Biochemist: How does a small helical binder grip a surface that mixes hydrophobic side chains, charges and exposed loop backbone? This site is on an RNA-binding protein from Nisaea.

Target: MTRPRPHERAALEDSSGRGDRRCIATGESGDAENMIRFVIGPDGAVVPDLSEKLPGRGLWVSASRDALAEASRKRAFSRAAKQKVTVRDDLVEAIEAMLVASIQSLIGLARRAGAAIAGHAKVEDALRHHKAILLLEAADGAEEAREKLRRLSDGLPSAALLTRSELGAAFDREQTVHAAILVAGDHSKGLTARLRREFARLAGFRGDISRLGLENNG

Starting 70-residue minibinder: SIPPEDLLQFLEQALASEGFFSPKNQRIMFEEYFESHGVDFEEYYAGVDKDSELYAALEEFLAEVYGADQ

Modelled complex:
């Protein structure tokens, strides 16, 4: 007597909506929040769909460098799509860059809404007055500077995944080491949730120097 | 028919993914997006407020995607 295999059932659930998805590389089920959706373009190209808005049947991979490398080695996209596909040689690096760009765009939206600040003094003031909801720090910043603000944050969610140049670009600056997202009503909550998700996914590509998933996911 | 926020997110994704598509494929995906929603783009576009962020984002996307059409 043969029982169904997990990846056979995951393929049947591909179009069922939000929530758990099965990774085409590992066969493991996971929260879609920690995965990346892909679609197959008109010419057979595998296209990452970070916002989950592109038309077509979705293929899902865990948001990590290792899962994507495994998908490429196993030709998992072609098997799951049941057709020949083209996968870029630099897919992992390209997705990492797309996640950085998405984060920078979301920070820009927060900034235009008056809900993002940059600079050590401004961030320190926001932390002391309980105005910040997310602390952002450059991954290549000095450990001593990060520790001081981290102490003031008192367990506030934080991300230290962008370089100082990448974080600076979000504020139209050459470099920025410290930034924060501020409390600003319901509009800020939705934007912050999107931003935290993007950082959580980026963490799978750059390592674990953030405290994003521990405090809100229980 | 299509919420402005949802279209903005699609446009952001499509621009972020431009290196994964030829310009022809980006145009096809854009057309498929509207088709999948059952919406005529020309009719939708005519109704977009020219002072809105959505209009500016649409103009940028169309210039990037159709401006490469030679």
């Amino acid at each position: 007597m043969t029982r169904p295999r997990p990846h056979e059932r995951a393929a049947l659930e591909d179009s069922s909506g939000r929530g758990d998805r099965r990774c085409i590389a590992t066969g493991e089920s996971g929260d879609a929040e920690n995965m990346i959706r892909f679609v197959i373009g008109p010419d057979g190209a595998v296209v990452p769909d970070l916002s989950e808005k592109l038309p077509g049947r979705g293929l899902w991979v865990s948001a990590s460098r290792d899962a994507l490398a495994e998908a490429s080695r196993k030709r998992a996209f072609s098997r799951a799509a049941k057709q020949k596909v083209t996968v870029r040689d630099d897919l992992v690096e390209a997705i990492e860059a797309m996640l950085v760009a998405s984060i920078q765009s979301l920070i820009g939206l927060a900034r235009r809404a008056g809900a993002a600040i940059a600079g050590h003094a401004k961030v320190e003031d926001a932390l002391r007055h309980h105005k910040a909801i997310l602390l952002l720090e450059a991954a290549d910043g000095a450990e001593e500077a990060r520790e001081k603000l981290r102490r003031l944050s008192d367990g506030l969610p934080s991300a230290a995944l962008l370089t100082r140049s990448e974080l600076g670009a979000a504020f139209d600056r050459e470099q920025t080491v410290h930034a924060a997202i501020l409390v600003a009503g319901d509009h800020s909550k939705g934007l912050t949730a999107r931003l935290r998700r993007e950082f959580a996914r980026l963490a799978g590509f750059r390592g674990d120097i953030s405290r994003l998933g521990l405090e809100n996911n229980g | 028919s299509i919420p402005p926020e949802d279209l903005l997110q699609f446009l952001e994704q499509a621009l972020a993914s431009e290196g994964f598509f030829s310009p022809k494929n980006q145009r096809i995906m854009f057309e498929e997006y509207f088709e999948s929603h059952g919406v005529d783009f020309e009719e939708y576009y005519a109704g977009v407020d020219k002072d809105s962020e959505l209009y500016a984002a649409l103009e940028e996307f169309l210039a990037e995607v159709y401006g490469a059409d030679q």

Structural biologist: Every structure and binding outcome in this ranked series of variants is computed, not measured. Swaps are made in the parent sequence, the best binder so far, and the residues they contact are the target's.

Biochemist: What about D6->N, G19->Y and F20->L, in helix 1?

Structural biologist: D6 forms a salt bridge with target K53, G19's backbone hydrogen-bonds to R88, and F20 nestles among V47, P48, R88, L91, A94 and M98. The design underperforms in silico. No reliable pose emerges. Leucine may underfill the pocket, but any of the swaps could be responsible.

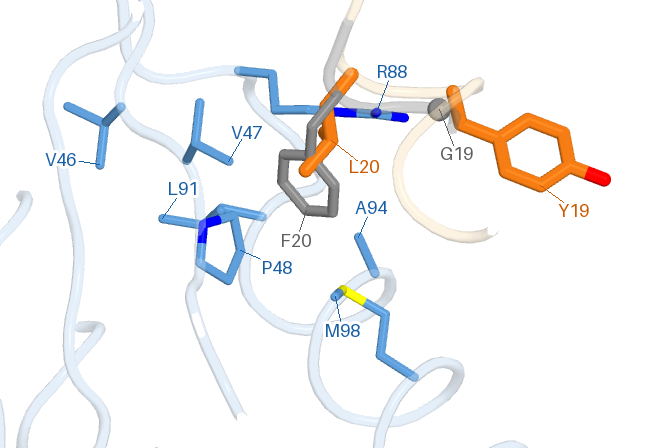
F20->L and G19->Y near target V47, R88 and M98, with old side chains gray, new ones orange and target residues blue. In every panel, a dashed line is a polar contact in that particular model; the text follows the consensus of the predictions, so the two can differ.

Biochemist: And F10->L with I28->K?

Structural biologist: F10 lies against target K53 and L54, and I28, in helix 2, against P42. This scores below the parent sequence. Its placement is uncertain, though both swaps plausibly cost hydrophobic contact.

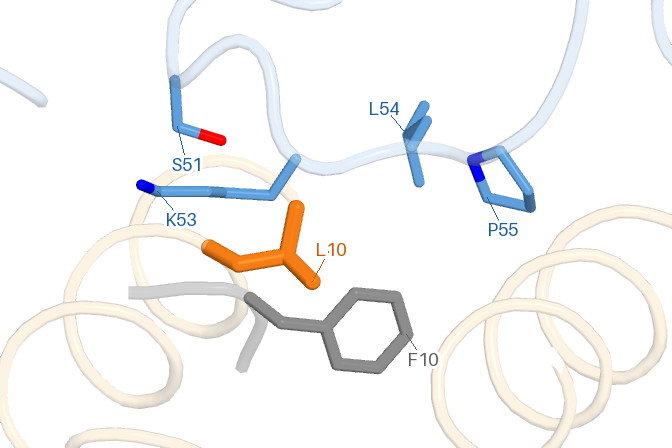
F10->L beside target K53 and L54.

Biochemist: Y33->F and S36->E, in helix 2?

Structural biologist: Y33 grazes target K53 and P55, and S36 grazes P55. The pair comes out far ahead in the prediction and becomes the parent sequence. F33 stays peripheral, while E36 rests on P55 and hydrogen-bonds to the G56 backbone, although binder S17 loses its bond to P48. Glutamate's reach may help, but neither swap is isolated here.

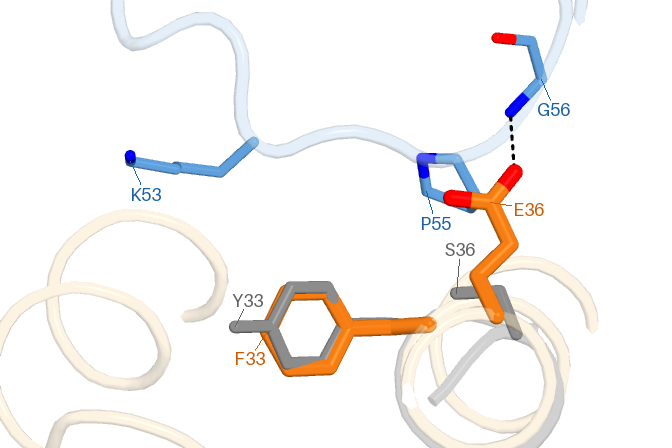
S36->E and Y33->F with target K53, P55 and G56.

Biochemist: What does F21->L do?

Structural biologist: F21, in the loop after helix 1, contacts target V47 and L54. The swap scores far above the parent sequence and is kept. Leucine retains only V47, so the contacts don't explain the gain. Perhaps a smaller side chain lets the helices settle better.

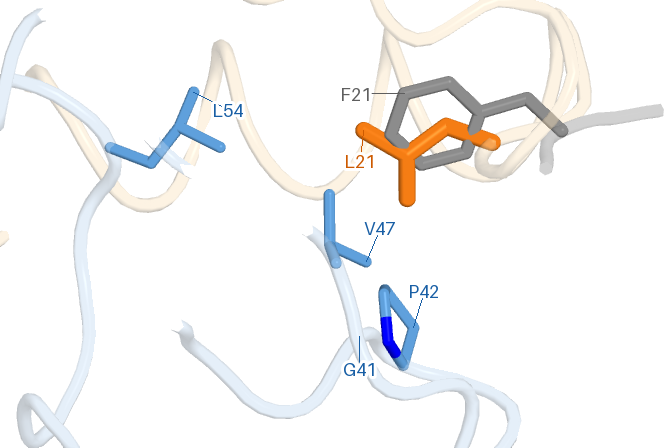
F21->L near target V47 and L54.

Biochemist: A16->L with N25->F?

Structural biologist: A16, in helix 1, brushes target M98. N25, in helix 2, touches P42 and hydrogen-bonds to D43. The combination is predicted to be deleterious. L16 packs against M98 and contacts appear elsewhere, but F25 puts a nonpolar ring against D43, probably a poor trade for a hydrogen bond.

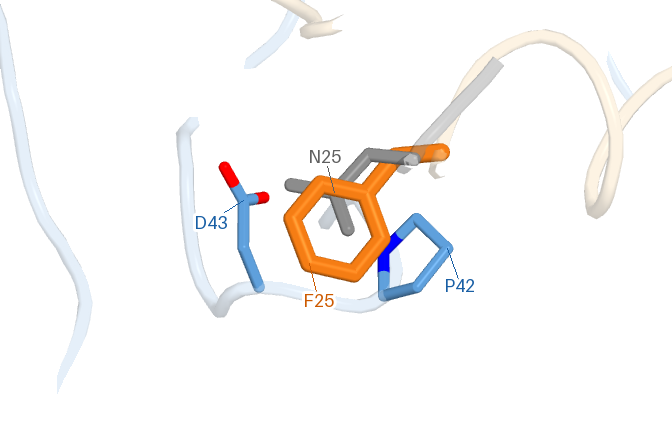
N25->F beside target P42 and D43.

Biochemist: F20->A with M29->K?

Structural biologist: F20 occupies its pocket, and M29, in helix 2, spans target P42 and P55. The design underperforms badly in silico, with no dependable pose. Alanine presumably leaves the pocket empty, while lysine brings charge to nonpolar proline rings.

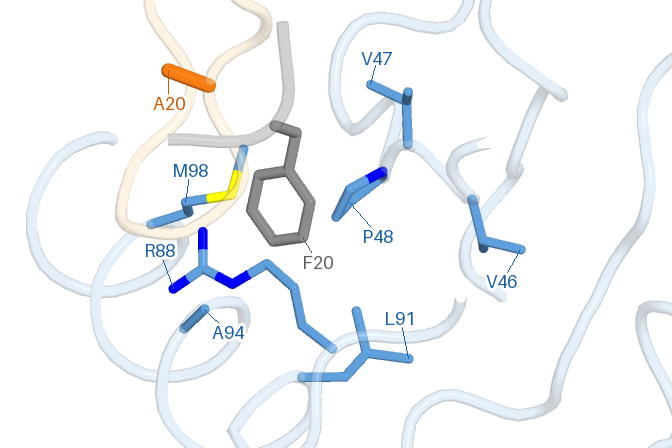
F20->A, laid onto the earlier design's pose, among target V47, L91 and A94.

Biochemist: How about Q13->N and M29->Y?

Structural biologist: Q13, in helix 1, hydrogen-bonds to the target backbone at P48, L50 and S51, and M29 covers the prolines. This scores far below the parent sequence and cannot be placed confidently. Asparagine may be too short for those bonds, or tyrosine too bulky.

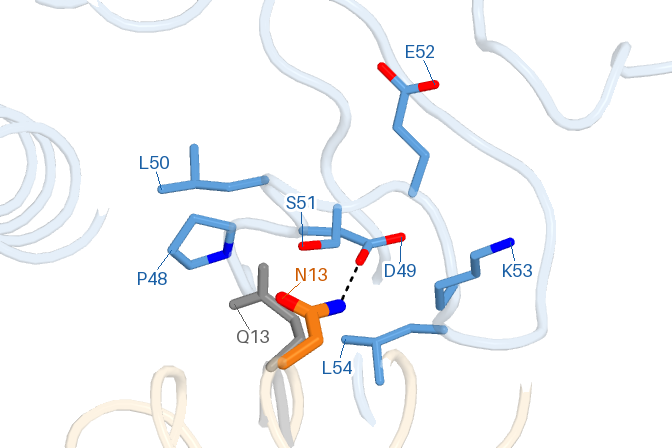
Q13->N beside target P48, L50 and S51.

Biochemist: L15->R, A16->L and E32->R?

Structural biologist: L15 has no lasting contact, A16 brushes target M98, and E32, in helix 2, touches P55 and pairs with R3. The design outperforms the parent sequence in silico and replaces it. R15 skims S105, R32 keeps P55 without the salt bridge, and L16 lies across M98, A101 and S102. Binder F20 also regains M98. Better packing on that target helix is a plausible reason, though L16 also appears in the losing design with F25 and cannot take sole credit.

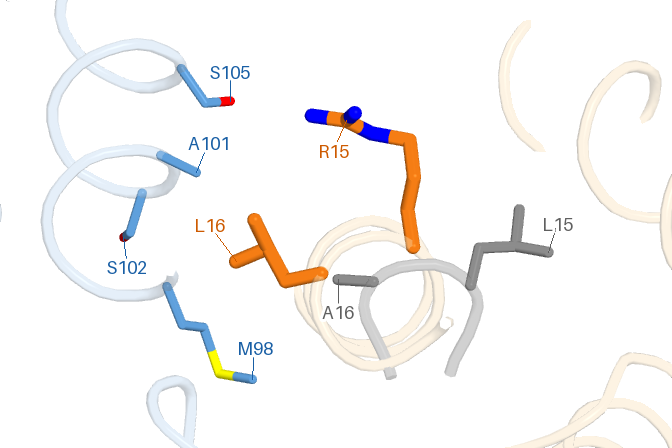
A16->L and L15->R with target M98, A101, S102 and S105.

Biochemist: S17->T with E36->K?

Structural biologist: S17, in helix 1, lightly touches target V47, P48, L54 and M98, while E36 holds P55 and G56. The pair comes out behind in the prediction. T17 meets V47, but K36 loses both contacts, probably because lysine cannot accept a backbone hydrogen bond. Threonine's branch could also cause crowding.

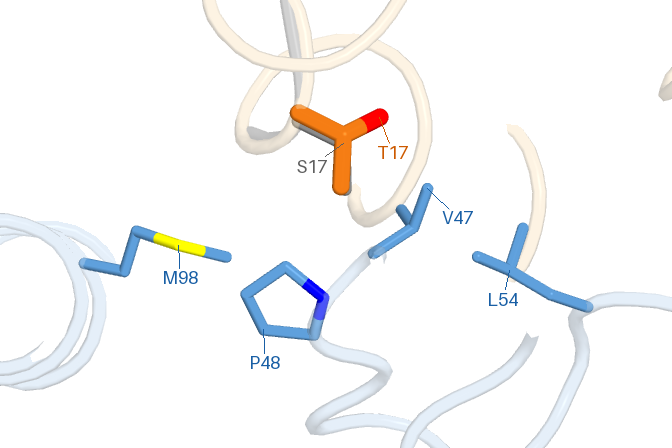
S17->T among target V47, P48, L54 and M98.

Biochemist: D6->A alone?

Structural biologist: D6 pairs with target K53. The swap is predicted to be neutral, so the parent sequence stays. Alanine hardly reaches K53, suggesting that the salt bridge adds little, as is common where water competes.

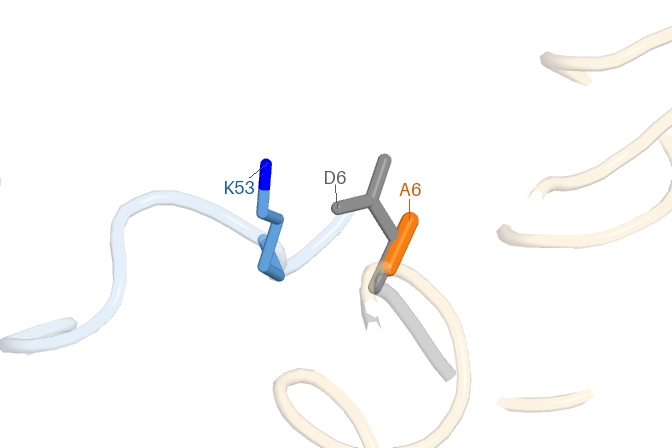
D6->A beside target K53.

Biochemist: F10->E and F20->Y?

Structural biologist: F10 covers target K53, L54 and P55, and F20 fills its pocket. This falls far behind in the prediction, and no convincing pose forms. Both swaps add polarity at hydrophobic contacts, where shedding water is likely costly.

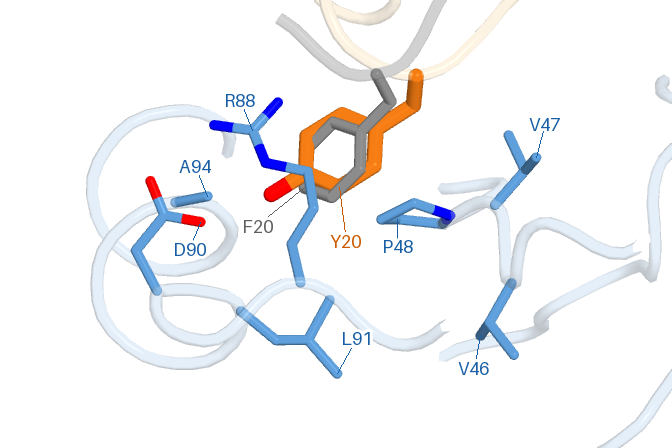
F20->Y among target V47, R88, L91 and A94.

Biochemist: And M29->L?

Structural biologist: M29 spans target P42 and P55. The design scores level with the parent sequence and isn't adopted. Leucine reaches both prolines, so another aliphatic side chain apparently serves.

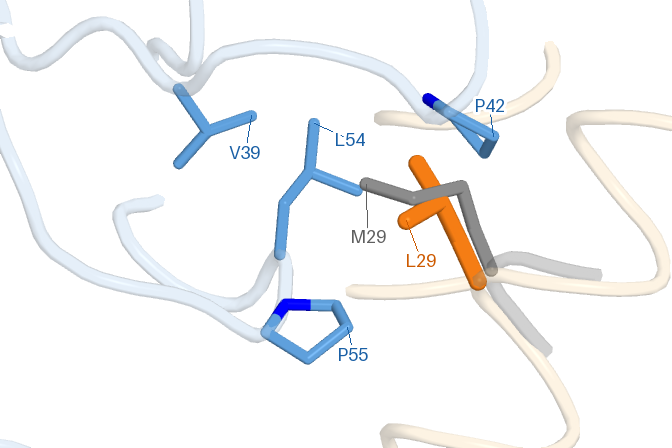
M29->L near target P42 and P55.

Biochemist: L7->A with A14->L?

Structural biologist: Neither helix 1 residue steadily touches the target. The prediction is essentially unchanged, and neither swap is kept. L14 reaches L54 while binder F10 loses P55, which may cancel out.

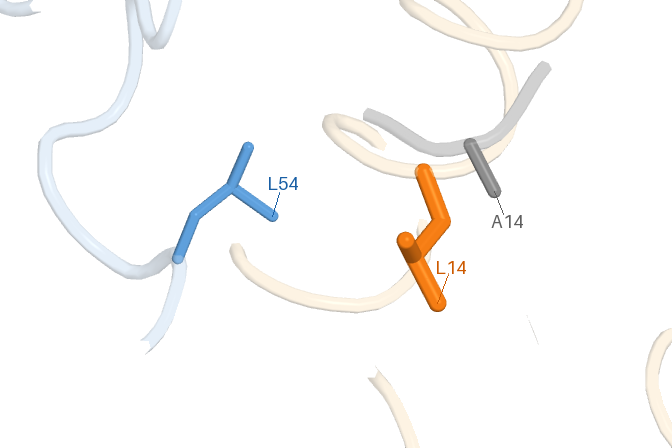
A14->L beside target L54.

Biochemist: F10->L, M29->L and R32->L?

Structural biologist: All three residues touch target P55, with F10 also on K53 and L54, and M29 on P42. The design underperforms in silico. L29 and L32 keep their contacts, but L10 misses P55. Since M29->L alone is neutral, suspicion falls on the other swaps, particularly F10->L, which also occurs in an earlier losing design.

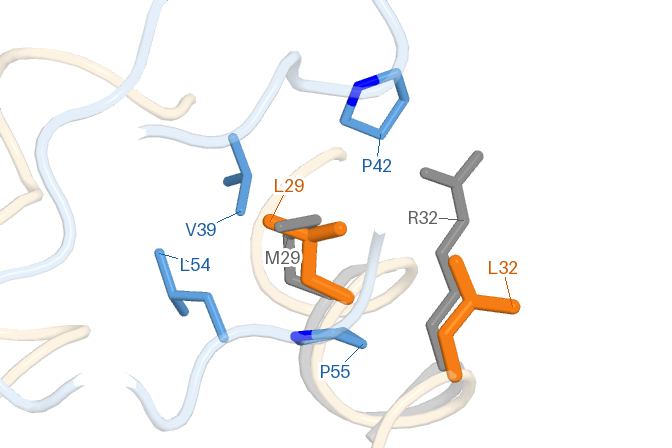
M29->L and R32->L near target P42 and P55.

Biochemist: What about F33->Y?

Structural biologist: F33 now rests on target P55. The reversal is predicted to be neutral, and F33 stays. Tyrosine makes the same contact, suggesting that S36->E drives the earlier paired gain.

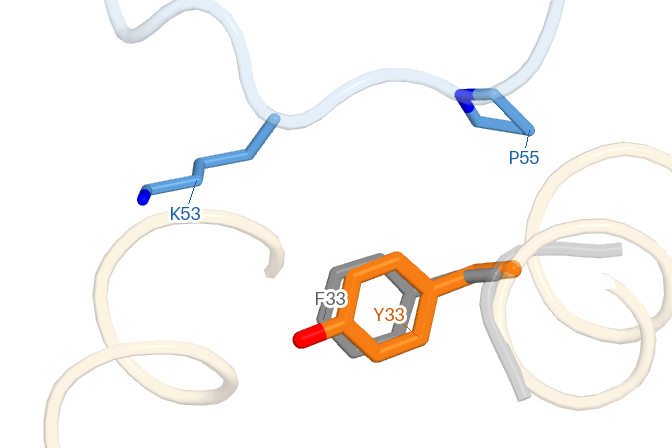
F33->Y beside target K53 and P55.

Biochemist: And F33->Y with H37->R?

Structural biologist: F33 contacts target P55, while H37, also in helix 2, has no stable partner. This scores about even with the parent sequence, which stands. Y33 grazes K53 and P55, and R37 just reaches K53, probably too lightly to matter.

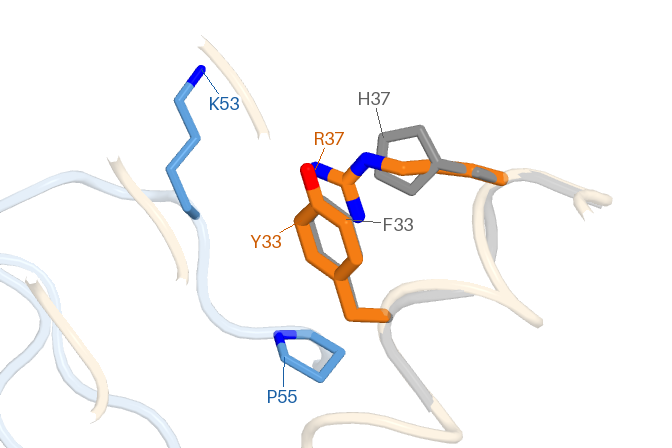
F33->Y and H37->R near target K53 and P55.

Biochemist: Which design ranks highest overall?

Structural biologist: The one carrying L15->R, A16->L, F21->L, E32->R, Y33->F and S36->E. It scores far above the start, with a confidently predicted interface.

Its sequence: SIPPEDLLQFLEQARLSEGFLSPKNQRIMFERFFEEHGVDFEEYYAGVDKDSELYAALEEFLAEVYGADQ

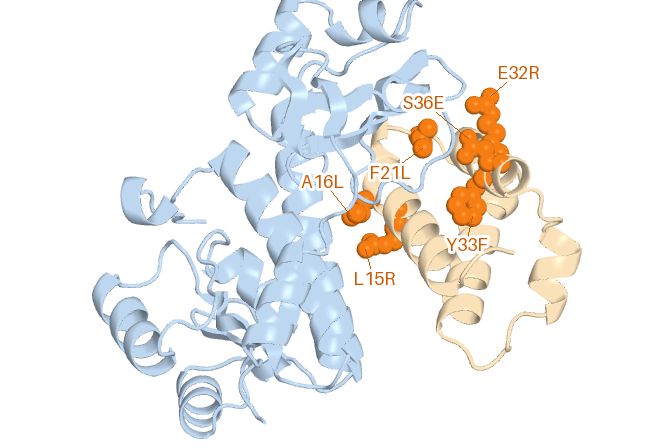
The whole final complex, with the target pale blue, the binder pale orange and side chains that differ from the start as orange spheres.

Biochemist: So what does this target want from a binder?

Structural biologist: The predictions favor fitted hydrophobic side chains: binder F20 in the pocket around target V47 and L91, F10 over K53 to P55, L16 against the M98 helix, and methionine or leucine at binder position 29 across the prolines. The clearest single preference is leucine over phenylalanine at binder position 21.

They also favor polar groups that reach their partners: binder Q13 and E36 to the target's loop backbone, and N25 to target D43. Binder position 6 tolerates alanine, and 33 takes phenylalanine or tyrosine. They argue against shrinking or adding polarity to F10 and F20, shortening Q13, making N25 aromatic, or putting lysine at binder positions 28, 29 or 36, although each of those warnings rests on combined swaps.